Side-chain replacements in a minibinder for a bacterial peptide-methionine (R)-S-oxide reductase

Target sequence: MKRRHFIQQVLTAATAVWAGAARAAAKPDWKQLLPPAAYAVLFEEDTEPPYTSPLLNEHRPGHFVCAACYQPLFDAATKYESGTGWPSFFRPLPDAVATQRDFKLLVPRTEYHCSHCGGHQGHVFDDGPAPTGLRYCNNGVALHFVPREQPLPVLRG

Starting binder: DAVLRRARRAVREASRAVRQDDAEAFRRALREFLRVTGFEELLRALDLTPETRHRLADRLARIFLQ

Every structure and outcome here is a prediction, and none rests on a binding measurement.

1. What does L65->F do to the starting binder, our first template? L65, in helix 4, rests against target T84 and hydrogen-bonds through its backbone to target R135. Result: The modelled interface deteriorates sharply, leaving no reliable binding pose. The aromatic ring is probably too bulky for this site.

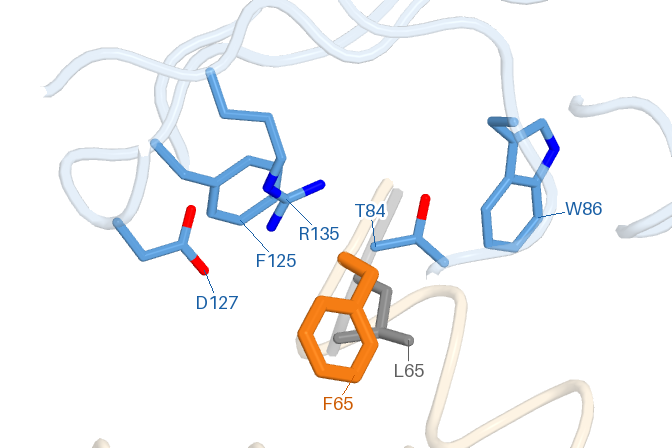
L65->F near target T84, W86 and R135, with the old side chain gray, the new one orange and target residues blue. The close-ups each come from a single predicted structure, whose polar contacts are dashed; the text goes by what most predictions agree on, which may be fewer bonds.

2. What follows from R19->A? In helix 1, R19 lies against target Y51. Result: The modelled interface deteriorates. A19 makes no lasting contact, and binder F64 loses target V107, although binder R12 and L65 gain contacts. Alanine is probably too short to reach the tyrosine.

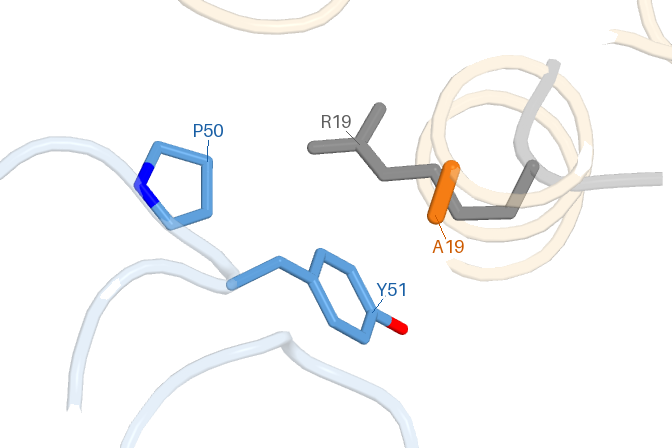
R19->A beside target P50 and Y51.

3. How does S15->Q/T52->E fare? S15 only grazes target Y51, and T52 has no regular partner on the target. Result: This pair makes the modelled interface deteriorate. Q15 hydrogen-bonds to the backbone of target T84, while E52 remains uninvolved. Binder R12 loses its hold on target S82 and G83, which may outweigh the new bond.

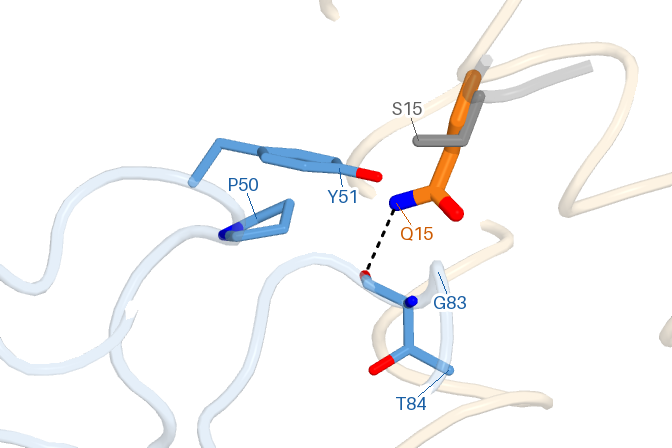
S15->Q among target P50, Y51, G83 and T84.

4. What about L4->E/L65->N? These leucines touch target V107 and T84, respectively. Result: The modelled interface deteriorates severely, and the binder cannot be placed with confidence. Both replacements put polar groups where nonpolar side chains met the target, so either could be responsible.

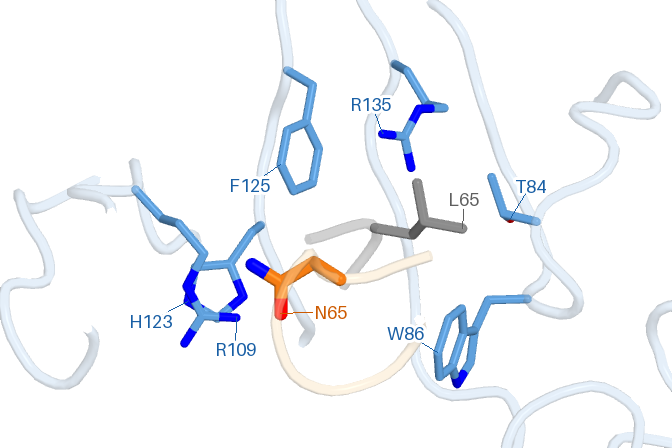
L65->N overlaid on the template's pose, near target T84, W86 and R135.

5. What is the effect of F39->Q/R62->Q? F39, in helix 3, has no consistent target contact, while R62 leans on target W86. Result: The modelled interface improves, and this variant becomes the template. Q62 keeps W86 and also meets target T47, hydrogen-bonding to its backbone. That added contact is a plausible cause, although Q39, still off the interface, may help indirectly.

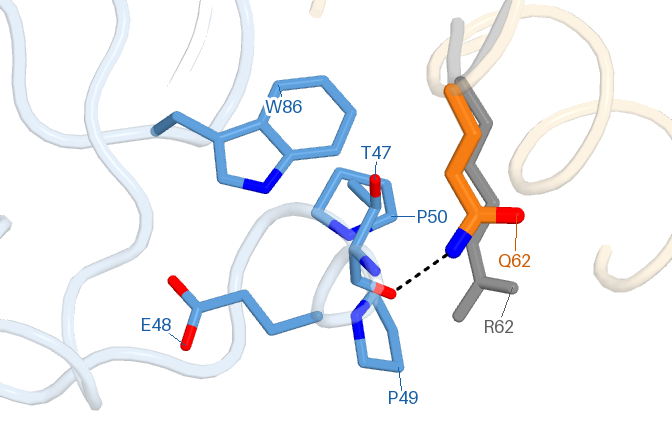
R62->Q near target T47, P50 and W86.

6. How does the template respond to R12->Y/L65->V? R12 hydrogen-bonds to the backbone of target S82 and touches G83, close to the like-charged target R135. L65 meets target T84 and R135. Result: A large deterioration leaves the modelled interface without a dependable pose. Tyrosine may fail to reproduce arginine's polar contacts, or valine may be too short.

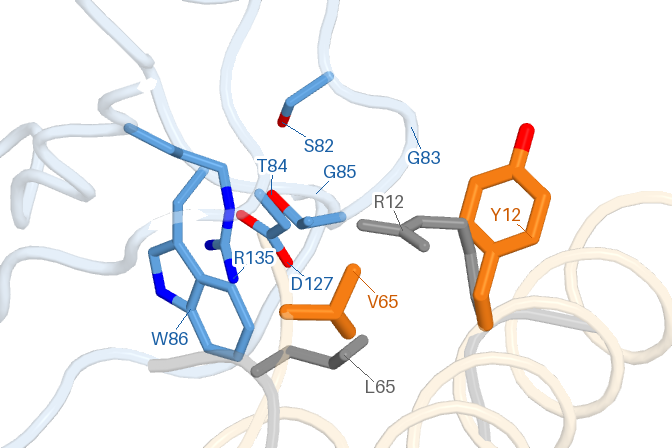
R12->Y/L65->V overlaid on the template's pose, near target S82, G83, T84 and R135.

7. What if the same positions receive R12->A/L65->Q? Again R12 starts beside target S82 and G83, and L65 beside target T84. Result: The modelled interface deteriorates greatly, with no trustworthy placement. Any relief of repulsion from target R135 seems insufficient to offset losing the arginine's contacts, making position 65 polar, or both.

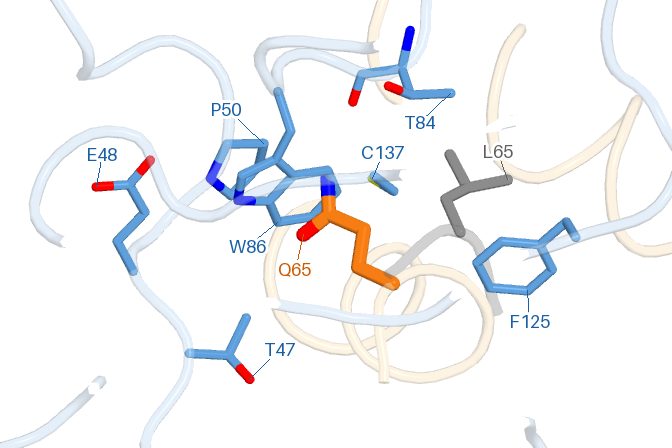
L65->Q overlaid on the template's pose, near target T84, W86 and F125.

8. Where does R8->A/Q66->K lead? R8 lies along target F125. Q66, the binder's last residue, touches target T47, W86 and C137 and hydrogen-bonds to R109, H123 and C137. Result: The modelled interface deteriorates steeply, and no convincing pose emerges. Alanine may uncover F125, and lysine may be unwelcome near the positive R109, but the two effects cannot be separated.

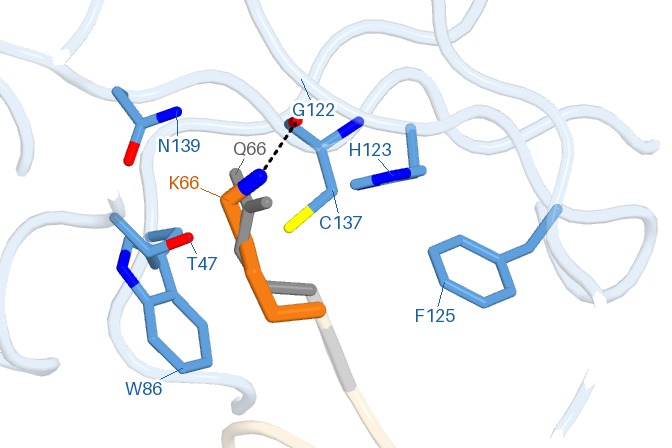
Q66->K among target T47, W86, H123 and C137.

9. What does D58->T bring? D58, in helix 4, sits against target P50. Result: The modelled interface improves, and T58 joins the template. It touches target P49 instead, and binder I63 gains target V107, while binder L4, R12 and R19 each give up some contact. An uncharged side chain with a methyl group may suit these prolines better than a carboxylate.

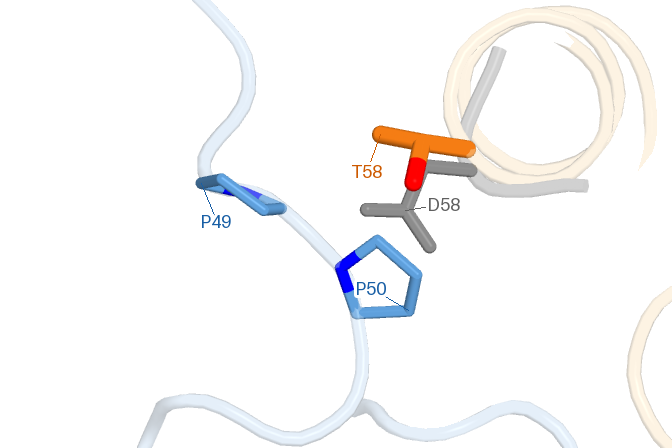
D58->T beside target P49 and P50.

10. How does S15->M/L65->I compare? S15 brushes target Y51, and L65 contacts target T84 and R135. Result: The modelled interface is essentially unchanged, so the template stays. M15 reaches target P50, and I65 keeps leucine's contacts while adding target W86. Isoleucine probably fits because it matches leucine in size and nonpolar character, though M15 could mask a cost.

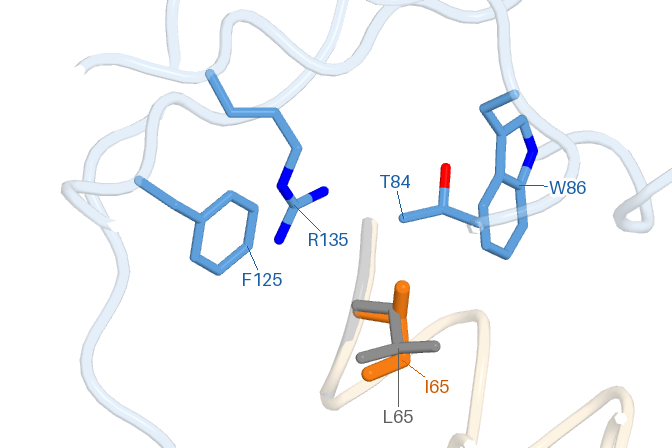
L65->I near target T84, W86, F125 and R135.

11. What comes of R19->V/Q66->E? R19 touches target Y51, while Q66 nestles among target T47, W86, R109, H123 and C137. Result: The modelled interface deteriorates markedly. Yet V19 still touches Y51, and E66 forms a salt bridge with target R109 and hydrogen bonds to T47, H123 and N139. Binder I63 loses target V107, but the contacts do not explain so large a decline. The cost of partly burying a charge is one possibility.

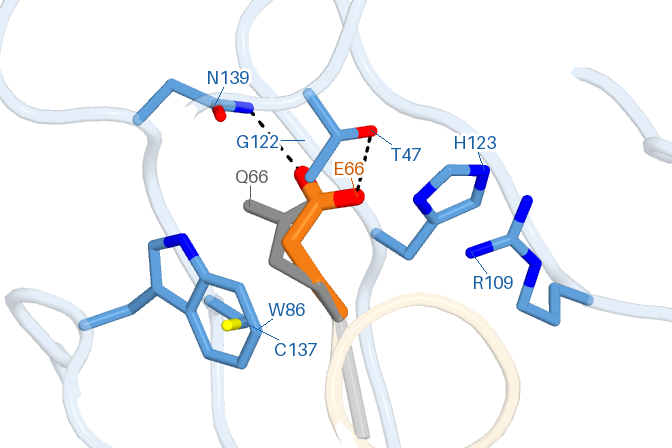
Q66->E among target T47, R109, H123 and N139.

12. What happens with A61->I? The methyl group of A61, in helix 4, rests on target W86. Result: The modelled interface deteriorates drastically and the pose becomes uncertain. The helix probably lies too close to the tryptophan to admit a larger, branched side chain.

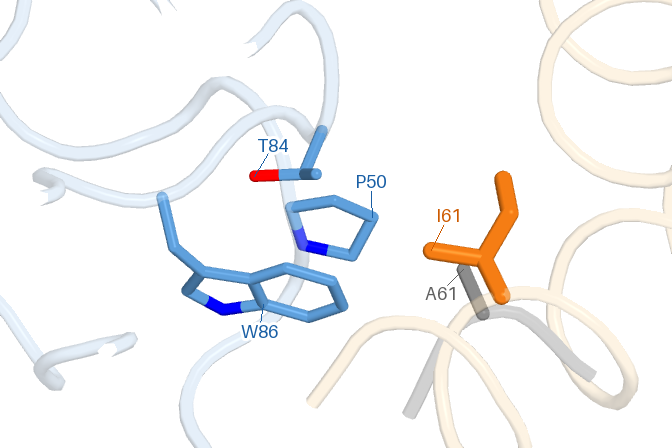
A61->I near target P50, T84 and W86.

13. What does R16->A/V18->D/Q66->A change? R16 and V18, in helix 1, have no persistent target contact. Q66 engages target T47, W86, R109, H123 and C137. Result: The modelled interface improves, and all three replacements enter the template. A16 and D18 stay off the target, while A66 retains only W86 and a backbone hydrogen bond to H123. Glutamine's wider network thus appears dispensable, but the contacts do not reveal which replacement brings the gain.

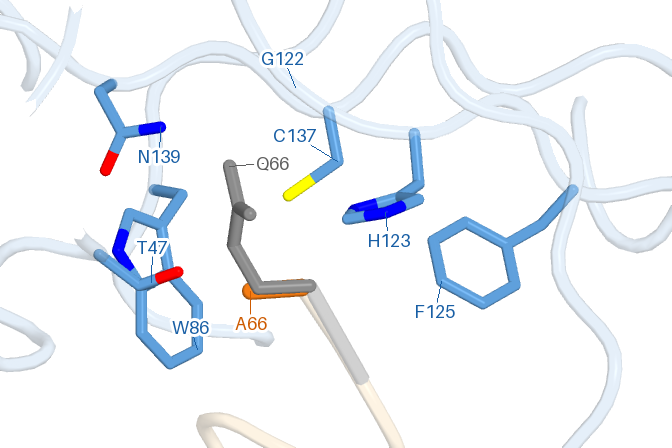
Q66->A among target T47, W86, H123 and C137.

14. What is the outcome of R19->F? R19 still lies against target Y51. Result: The modelled interface holds about level, and the template keeps R19. F19 also meets Y51, with mixed gains and losses elsewhere. Taken with trial 2, this suggests that reaching the tyrosine matters more than carrying a charge.

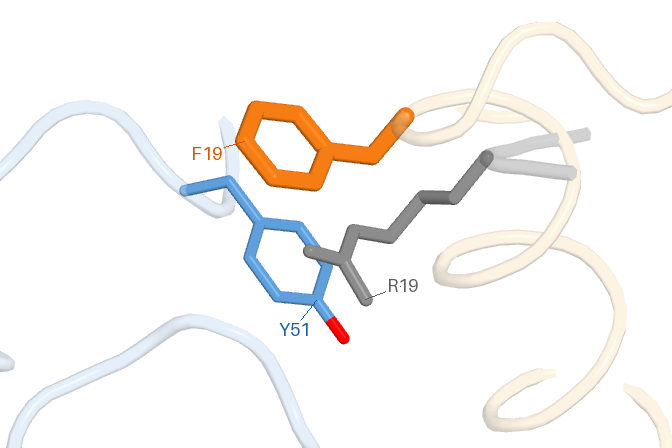
R19->F beside target Y51.

15. How does L65->R turn out? L65 sits against target T84, its backbone bonded to target R135. Result: The modelled interface deteriorates heavily, with no credible pose. A long, positive side chain probably suits neither the available space nor the neighbouring arginine.

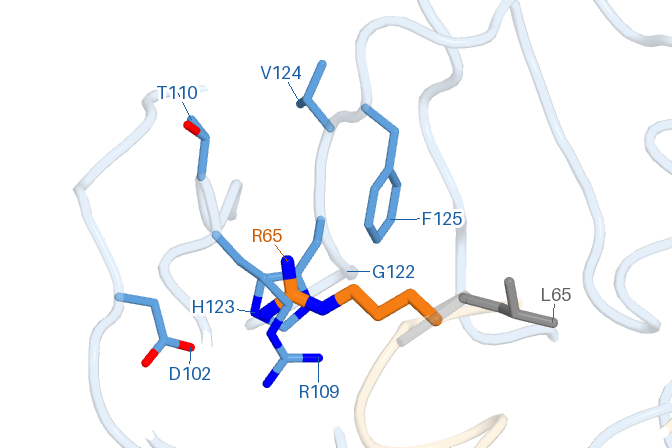
L65->R overlaid on the template's pose, near target R109, H123 and F125.

16. What follows from A61->L/F64->H/L65->A? These helix 4 residues touch target W86, V107 and T84, respectively. Result: The modelled interface deteriorates so far that the binder's position is unresolved. Crowding at 61, as inferred in trial 12, added polarity at 64 and a gap at 65 could each contribute.

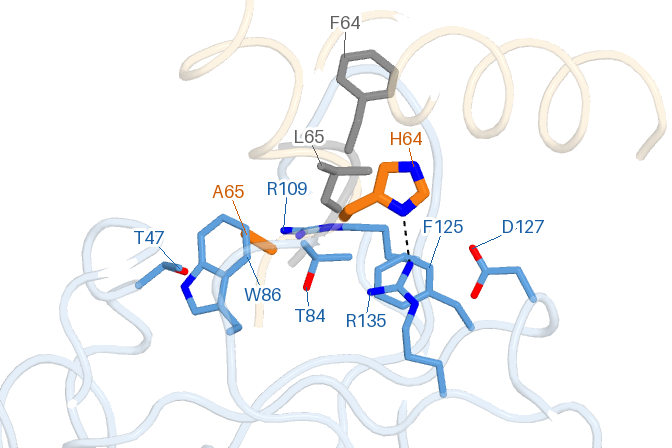
F64->H/L65->A near target T84, W86, F125 and R135.

17. What does R8->L/Q62->R/I63->E do? R8 touches target F125, Q62 meets target T47 and W86, and I63 covers target L105 and V107. Both Q62 and I63 form backbone hydrogen bonds to target R109. Result: The modelled interface deteriorates substantially. L8 only skims F125 and D127. R62 gains a salt bridge with target D46 but loses its bond to R109 and its packing against T47, while E63 loses V107. Poorer packing, with a charge beside nonpolar residues, probably outweighs the salt bridge.

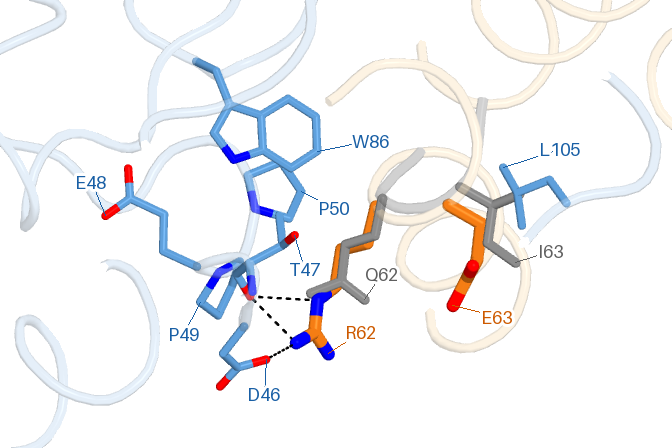
Q62->R/I63->E near target D46, T47, W86 and L105.

The best design overall is the template from trial 13, which carries R16->A/V18->D/F39->Q/D58->T/R62->Q/Q66->A. Its modelled interface is confidently predicted and greatly improved over the starting one.

Final binder: DAVLRRARRAVREASAADRQDDAEAFRRALREFLRVTGQEELLRALDLTPETRHRLATRLAQIFLA

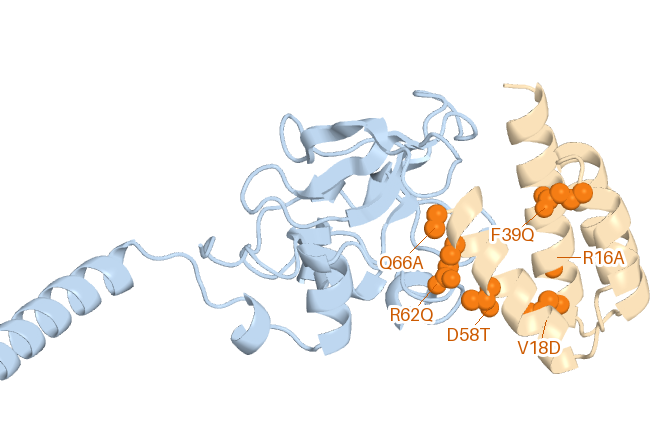
The final complex, with the target pale blue, the binder pale orange and side chains that differ from the start as orange spheres.

For this target, the predictions favor an interface carried by the end of binder helix 4. Position 61 should stay as small as alanine against target W86, and position 65 should be leucine, or perhaps isoleucine, against target T84. Glutamine suits position 62 beside target T47 and W86. Nonpolar I63 and F64 cover the target's L105 and V107 patch, though neither is varied alone. Backbone hydrogen bonds to target R109, H123 and R135 accompany this packing. Alanine suffices at 66, and threonine is favored over aspartate at 58.

In helix 1, the predictions favor a large side chain, arginine or phenylalanine, at 19 against target Y51. The best design also keeps R8 along target F125 and R12 bonded to target S82 and D127, although these arginines are only replaced in combination with other residues.

The clearest things to avoid are added bulk at 61, an aromatic or positive residue at 65, and alanine at 19. Small or polar residues at 65 and charged ones at 63 or 66 are also suspect, on evidence from combined replacements. A new salt bridge or hydrogen bond does not by itself promise stronger predicted binding.